# Sequence changes in a minibinder against Hyphomicrobium inorganic diphosphatase

The target was inorganic diphosphatase from Hyphomicrobium.

Target sequence: MFDYSKLSPFDEKGRVQMVVESPRGSSIKFKYDDKRCMFTVSRSLAMGLTYPFDWGFIPGTNGDDGDAVDAVCIHDGICFPGVLLPCRCLALLEVDQQSSGGRVSNPRVILVPAWDGGQLLGVDVDLSDRAKAEIEQFFLSATLFTDKDARIVGWHDHVSAANFIHSKRT

Starting binder sequence: DAERRAINAYLDRVMRQVERLERALERARAAGGSGVEIDIRNARKIKIAIRKLRELVERGELTDLSRAKSILSELSRRGILRGIAQ

Modelled complex:
């Protein structure tokens, strides 16, 4: 079992650490259960929908919803739940959703690989229109018909992403 | 009446969600994404289903918000093509 509760959002080299929950290509949303220190099935995605990139969280953070900060790592490889990825910031995707007290911000940190050889996986050094579109359409598809009424607010640069991680550091 | 207003408000909200999704899919296609044509057609079929449900509300044939939610949720999960494409 893996206990991520004491991990820092940054490693000793200053790279962002991301724990994979739902790997690229998964038709299932996986979720880390910190009480049991294991990954569990949260739900199946709608028929035909799969994660376009590795999706997970940044340990050592606490967002406004009480969960760790969500992150996406853009690369062409295939990972597994629980793998720790050293990354660097590429962008911040700002989204909002309906909550009991009105609309609340719920951003995603967009990352790229920073491990040895990671650039060989077809990493997009600049955030391309295609990568943005894939992330946006996945997010809107995955939240379709939910009471959250999720919306994409905008894209912000890598400095905004880093500042966001620091602001949510526990 | 309150239930009819609730169903219409729900249908308006989900129409906006589908329209946002349709625009995102069209941007993905324009950016060179392959395989999104089926998803665009499915989004358009969902819009048709929403319009049909709105008609049923106006005729008094759909009076239960939870039933409206169930119909659209099932179409999203199990087979928009089977439930709508017919």
């Amino acid at each position: 079992m893996f206990d991520y509760s004491k991990l820092s959002p940054f490693d000793e080299k200053g790279r962002v650490q991301m724990v994979v929950e739902s790997p690229r290509g998964s038709s299932i949303k996986f979720k880390y259960d910190d009480k049991r220190c294991m990954f569990t099935v949260s739900r199946s995605l709608a028929m035909g929908l799969t994660y376009p990139f590795d999706w997970g969280f940044i340990p050592g953070t606490n967002g406004d919803d009480g969960d760790a900060v969500d992150a996406v790592c853009i690369h062409d490889g295939i990972c597994f739940p629980g793998v720790l990825l050293p990354c660097r910031c590429l962008a911040l995707l700002e989204v909002d959703q309906q909550s009991s007290g009105g609309r609340v911000s719920n951003p995603r940190v967009i990352l790229v690989p920073a491990w040895d050889g990671g650039q060989l996986l077809g990493v997009d050094v600049d955030l391309s229109d295609r990568a943005k579109a894939e992330i946006e359409q996945f997010f809107l598809s995955a939240t379709l018909f939910t009471d959250k009424d999720a919306r994409i607010v905008g894209w912000h640069d890598h400095v905004s992403a880093a500042n966001f991680i620091h602001s949510k550091r526990t | 009446d309150a239930e009819r207003r609730a169903i219409n408000a729900y249908l308006d909200r989900v129409m906006r969600q589908v329209e946002r999704l349709e625009r995102a899919l069209e941007r993905a296609r324009a950016a060179g994404g392959s395989g999104v044509e089926i998803d665009i057609r499915n989004a358009r079929k969902i819009k048709i289903a929403i319009r049909k449900l709105r008609e049923l509300v106006e005729r008094g044939e759909l009076t239960d918000l939870s039933r409206a939610k169930s119909i659209l949720s099932e179409l999203s999960r199990r087979g928009i093509l089977r439930g709508i494409a017919q």

All structures and binding outcomes described here were computed, and none was measured.

## 1. A24L and I46Y

The mutant combining A24L and I46Y was predicted to bind worse than the starting design. In the binder, A24 of helix 1 had rested against the target's Q137, and I46 of helix 2 against the target's F145. The mutant could not be placed reliably on the target, so its contacts were unknown. Both changes added bulk where the surfaces already met, and either may have caused crowding. The starting design remained the running best.

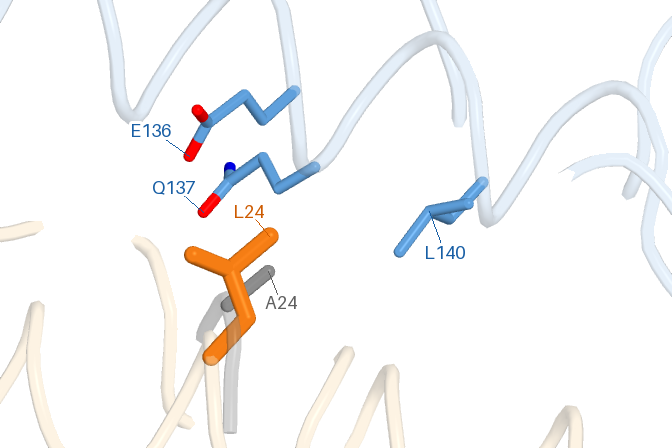
The binder's A24L change is shown with the old side chain in gray, the new one in orange and target residues E136, Q137 and L140 in blue. In every panel, a dashed line is a polar contact in that particular model; the text follows the consensus of the predictions, so the two can differ.

## 2. L72M

L72M left predicted binding about the same. Leucine at this position in helix 3 lay against the target's F145, and methionine did likewise. The two are nonpolar and similar in size, which probably made them interchangeable beside the aromatic ring. The change was not carried forward.

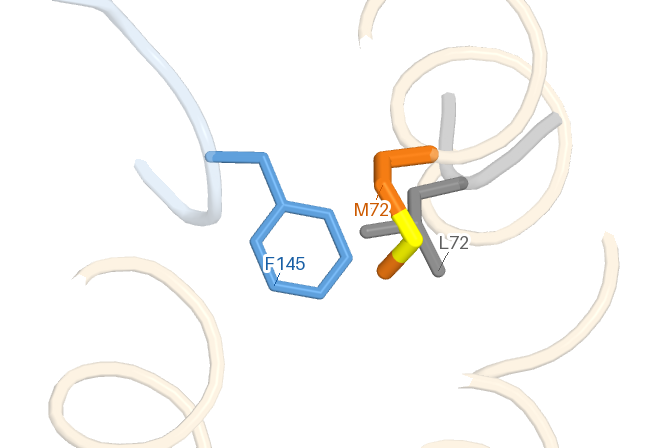
The binder's L72M change is shown with the target's F145.

## 3. Q17M and S76Q

With Q17M and S76Q, the binder underperformed the running best in silico. Q17, in helix 1, had hydrogen bonded to the target's backbone at F145 and T146, while S76, in helix 3, had touched F145. No dependable model of the new complex emerged. Methionine cannot donate hydrogen bonds as an amide does, and glutamine needs more room than serine, so either change could have been responsible. Neither was kept.

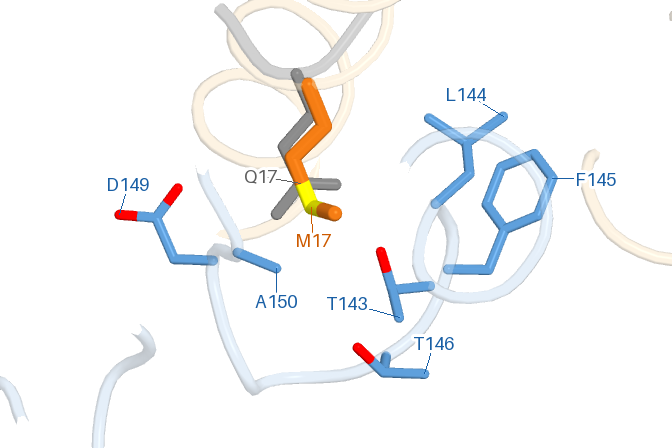
The binder's Q17M change is shown with target residues T143 to T146, D149 and A150.

## 4. L21F and R82L

The mutant carrying L21F and R82L was predicted to bind far worse and was discarded. L21, in helix 1, had nestled among the target's Q137, L140 and S141, whereas the binder's loop residue R82 had only grazed the target's M47. The mutant's position on the target was too uncertain to interpret. A rigid ring may have fitted poorly in the space occupied by leucine, although the pairing left the cause unresolved.

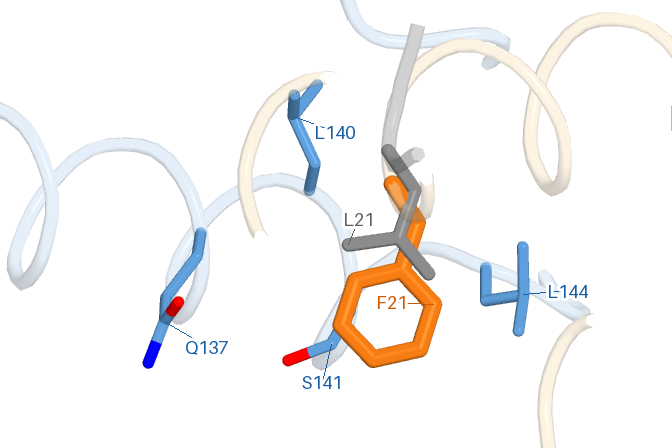
The binder's L21F change is shown with target residues Q137, L140, S141 and L144.

## 5. V14S

V14S outperformed the starting design in silico and became the running best. Serine at this helix 1 position touched the target's F145, as valine had. Elsewhere, the binder's I50 came against F145 and its R82 against the target's M47, while its R13 lost a hydrogen bond to the target's T146 backbone. A smaller, more polar residue is not an obvious improvement beside an aromatic ring. One inference is that removing bulk let F145 settle more fully among the binder's helices.

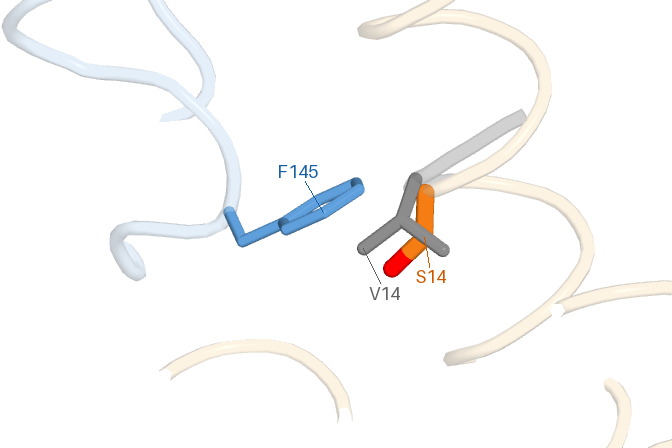
The binder's V14S change is shown with the target's F145.

## 6. I80G

Predicted binding was essentially unchanged by I80G. Neither isoleucine nor glycine at this loop position made a consistent contact with the target, which may explain why the side chain was dispensable. The binder's R82 lost its contact with the target's M47 at no evident cost. The running best retained I80.

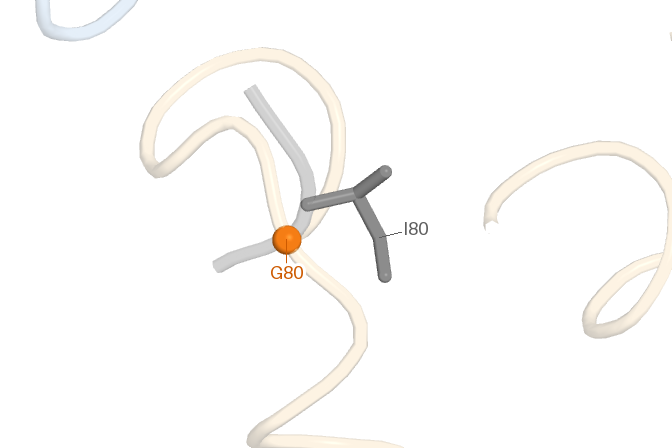
The binder's I80G change is shown, with no target residue near enough to be drawn.

## 7. K69F and L81M

Together, K69F and L81M made a mutant that was predicted to bind worse. K69, in helix 3, had made marginal contact with the target's D147, and phenylalanine found no regular partner. In the binder's loop, M81 reached the target's M47, which L81 had not, while R82 lost its contact there. Removing a positive charge near an aspartate may have cost more than the methionine contact supplied, but the two effects were not separated. Both changes were dropped.

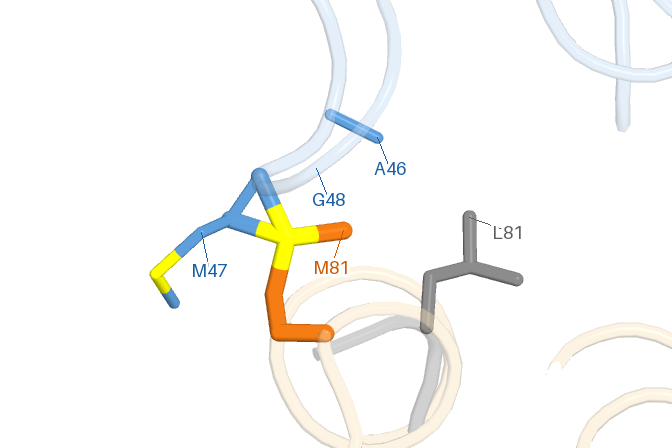
The binder's L81M change is shown with target residues A46, M47 and G48.

## 8. L81M and R82S

Pairing L81M with R82S gave about the same performance in silico as the running best, and neither change was adopted. Previously, the binder's R82 had leaned on the target's M47 and L81 had lacked a stable contact. Now both loop residues merely brushed M47. The tolerance of methionine here suggested that K69F had been the more costly change in the preceding mutant.

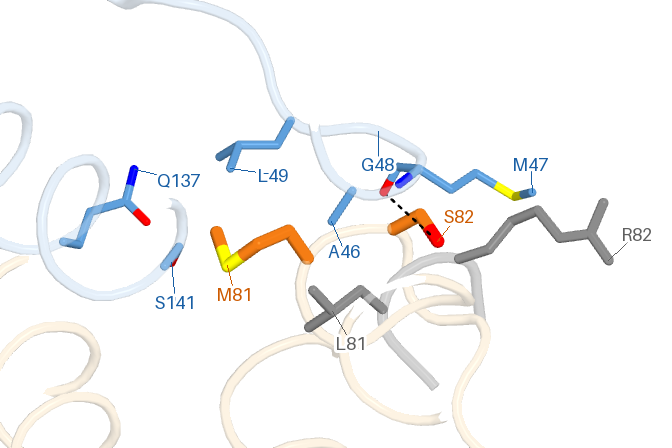
The binder's L81M and R82S changes are shown with target residues A46 to L49, Q137 and S141.

## 9. R20Y and R27K

The binder bearing R20Y and R27K, both in helix 1, was predicted to bind worse. R20 had formed a salt bridge with the target's D149 and lain along the target's R151. Tyrosine gave up the bridge, instead touching the target's L140 and R151 and hydrogen bonding to its I152 backbone. K27 preserved arginine's salt bridge to the target's E136, and the binder's A28 gained contact with the target's A133. The lost charge pair at position 20 seemed the likelier cause, though it was not isolated. The running best stayed as it was.

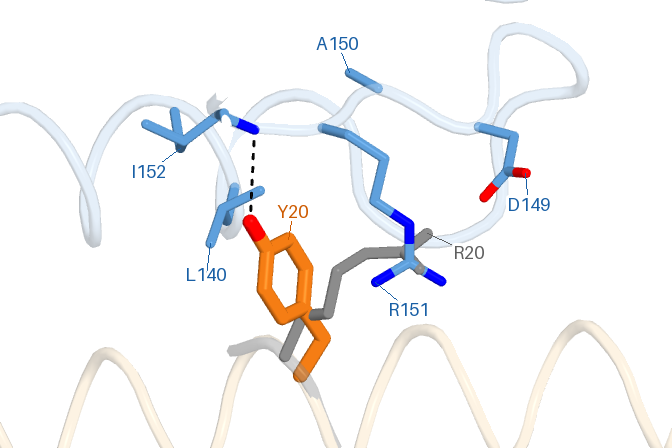
The binder's R20Y change is shown with target residues L140 and D149 to I152.

## 10. G33A and R82K

The mutant with G33A and R82K, both in loops, was predicted to bind better and became the running best. G33 had skimmed the target's R130, and alanine lightly touched both R130 and E134. K82 did not maintain arginine's contact with the target's M47, while the binder's A28 came against the target's A133. These small shifts did not clearly explain the gain. Alanine restricts the backbone more than glycine and may have steadied the loop, but neither change could be credited alone.

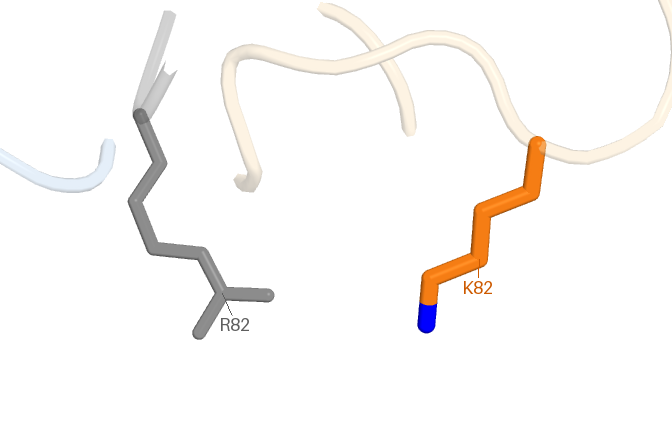
The binder's R82K change is shown with the old binder laid onto the new pose and no target residue near enough to be drawn.

## 11. R20W

R20W underperformed in silico and was set aside. Tryptophan lay against the target's L140 but lost arginine's salt bridge to the target's D149 and its contact with R151. The binder's V18 also parted from the target's F145. Because this change was made alone, it strengthened the inference that an aromatic contact did not compensate for the charge pair.

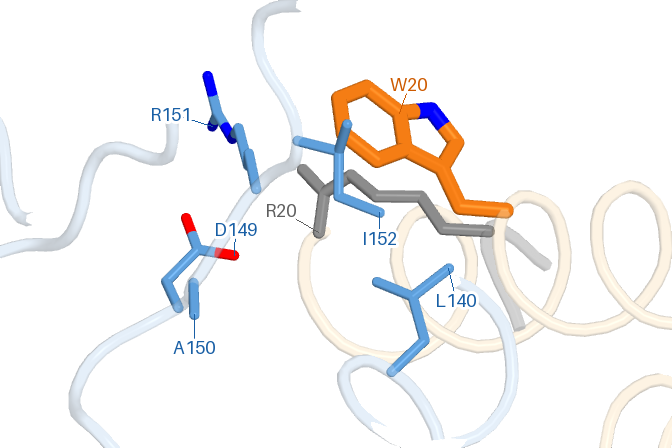
The binder's R20W change is shown with target residues L140 and D149 to I152.

## 12. I50A and L72R

Combining I50A with L72R produced a mutant predicted to bind far worse. I50, in helix 2, and L72, in helix 3, had both bordered the target's F145. Alanine no longer reached the ring, and arginine still touched it but brought a charge into largely nonpolar surroundings. The binder's R77 lost its backbone hydrogen bond to the target's M47, although its I84 gained contact with that residue. The changes probably degraded the pocket around F145, in unknown proportions, and neither was retained.

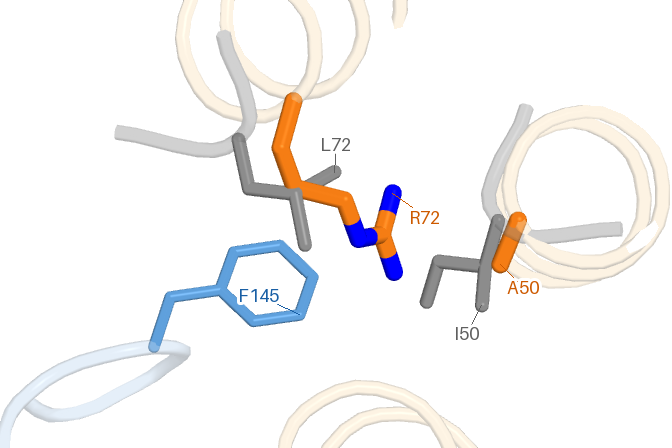
The binder's L72R and I50A changes are shown with the target's F145.

## 13. R27E

With R27E alone, the binder was predicted to bind worse, so arginine was kept. The salt bridge from this helix 1 position to the target's E136 gave way to a close approach of two negative charges, the probable source of the penalty. The binder's Q17 also stopped leaning on the target's F145. New contacts from the binder's L81 and K82 to the target's L144 and L49, respectively, did not offset the loss.

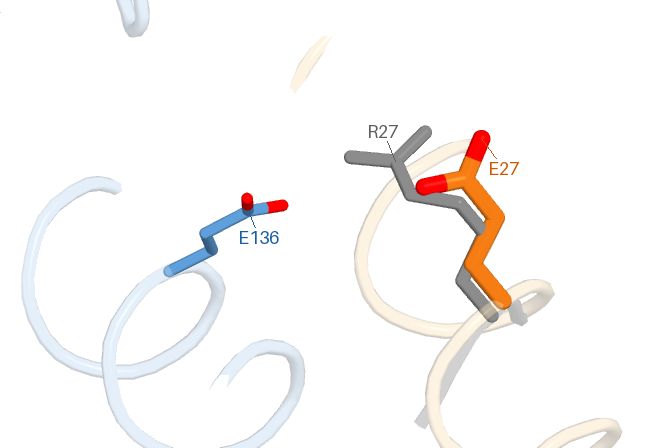
The binder's R27E change is shown with the target's E136.

## 14. S14L and L72M

The mutant containing S14L and L72M underperformed by a wide margin in silico and was rejected. Both positions still touched the target's F145, but the binder's Q17 and V18 no longer lay against it, and Q17 lost its hydrogen bond to the F145 backbone. L72M alone had been neutral in the starting design, which pointed to S14L. Leucine may have displaced the ring from its neighbors, consistent with the earlier advantage of serine over valine.

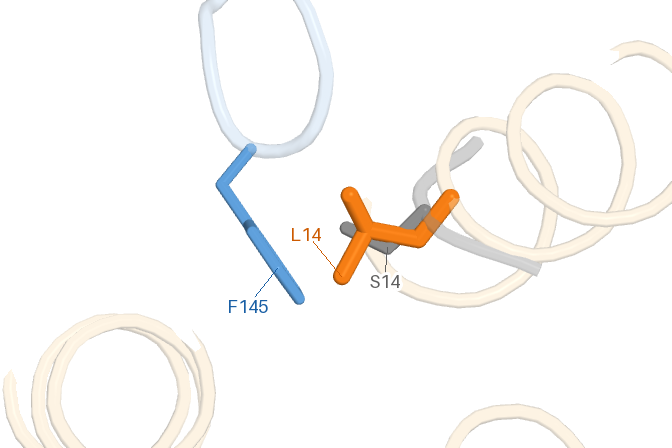
The binder's S14L change is shown with the target's F145.

## 15. K69I and R78Q

K69I and R78Q, both in helix 3, yielded a mutant that was predicted to bind worse and was not carried forward. K69 had been in slight contact with the target's D147, and R78 with the target's M47. Neither replacement engaged the target consistently. The binder also lost the salt bridge from R13 to D147 and the backbone hydrogen bond from R77 to M47. As with K69F, removing a positive charge near D147 accompanied a decline, though again a second change clouded the attribution.

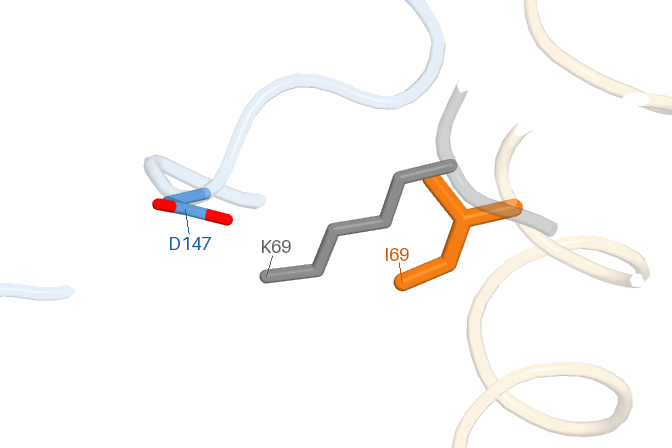
The binder's K69I change is shown with the target's D147.

## 16. A28L and D39K

The mutant with A28L and D39K outperformed the running best in silico and replaced it. In helix 1, A28 had touched only the target's A133, whereas leucine extended across A133, E134 and Q137. In helix 2, D39 had made no lasting contact, and lysine just reached the target's G48. The binder's A24 and A31 lost contact with the target's Q137 and D129, respectively. Leucine plausibly filled spare room along the target's helix, but the charge reversal at position 39 may also have contributed.

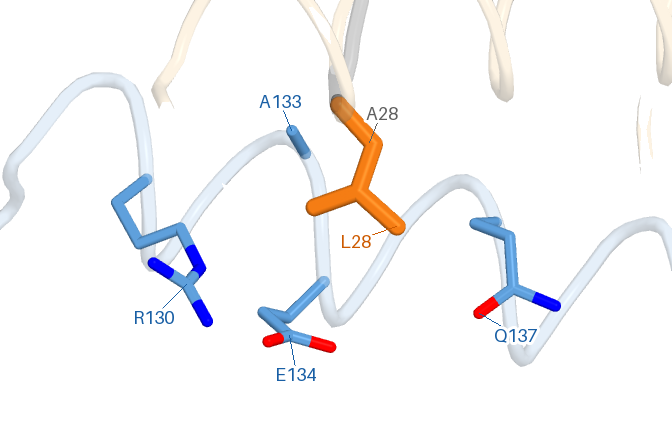
The binder's A28L change is shown with target residues R130, A133, E134 and Q137.

## 17. R20L

The R20L mutant was predicted to bind worse, and the change was dropped. Leucine only grazed the target's L140, with neither arginine's salt bridge to the target's D149 nor its contact with R151. The binder's R16 now lay close to the target's R151, a potentially repulsive pairing. An aliphatic side chain thus appeared no more able than an aromatic one to replace arginine.

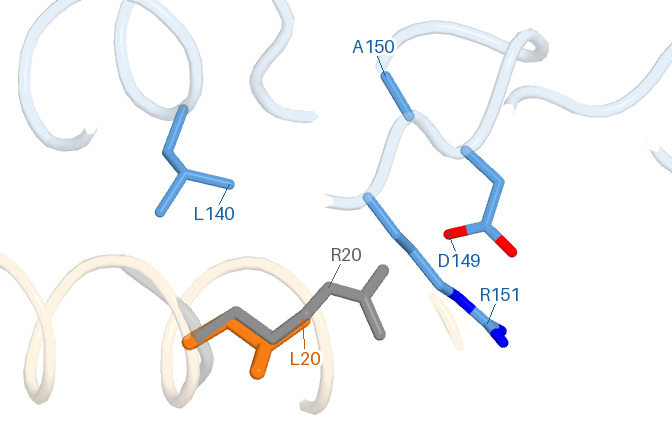
The binder's R20L change is shown with target residues L140 and D149 to R151.

## 18. R20Y and R77L

R20Y together with R77L was predicted to bind far worse, and neither was kept. Y20 touched the target's L140 but lacked the bridge to D149. In helix 3, L77 preserved the backbone hydrogen bond to the target's M47 and added contact with the target's A46. The binder's L21 shifted from the target's L144 toward Q137, which its A24 also touched. The binder's R13 lost its bridge to the target's D147, and its R16 approached the target's R151. Poorer charge pairing probably contributed, but the share due to R77L was unknown.

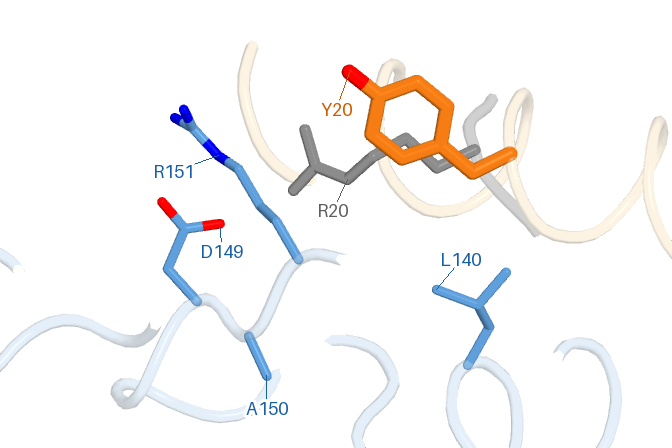
The binder's R20Y change is shown with target residues L140 and D149 to R151.

## The final design and the preferences of the target

The best design overall was mutant 16, which carried V14S, A28L, G33A, D39K and R82K. It was predicted to bind far better than the starting design, and its interface was modelled with confidence.

Final binder sequence: DAERRAINAYLDRSMRQVERLERALERLRAAGASGVEIKIRNARKIKIAIRKLRELVERGELTDLSRAKSILSELSRRGILKGIAQ

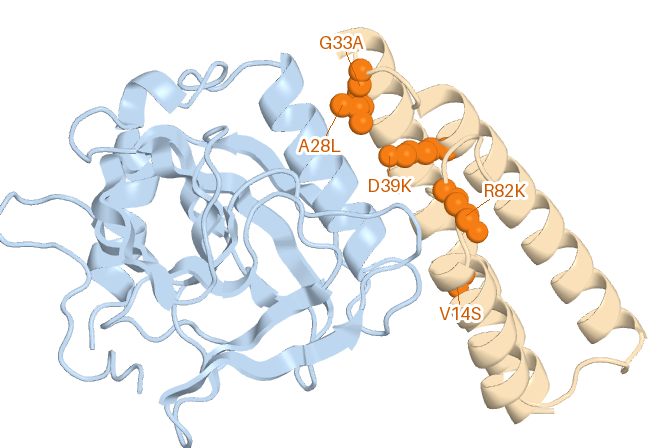
The whole final complex is shown with the target in pale blue, the binder in pale orange and the side chains that differ from the start as orange spheres.

The predictions favored a close-fitting, mostly nonpolar pocket for the target's F145, lined by the binder's S14, V18, I46, I50, L72 and S76. A small residue suited position 14, and either leucine or methionine served at 72. Beside the pocket, the binder's Q17 supplied hydrogen bonds to the target's F145 backbone and D149.

Along the target's helix, the favored design had leucines at binder positions 21, 25 and 28, covering a stretch from the target's A133 to L144. The binder's loop residues 80 to 82 also touched the target in the final model, but tolerated several changes.

The predictions further favored positive side chains facing the target's carboxylates: R20 opposite D149, R27 opposite E136 and, on less direct evidence, R13 and K69 opposite D147. They argued most clearly against replacing R20 with an uncharged aromatic or aliphatic residue, or placing a negative charge at 27. Paired changes also counseled against added bulk at 14, 21, 24, 46 or 76, loss of the amide at 17, and a smaller residue at 50 combined with a charge at 72.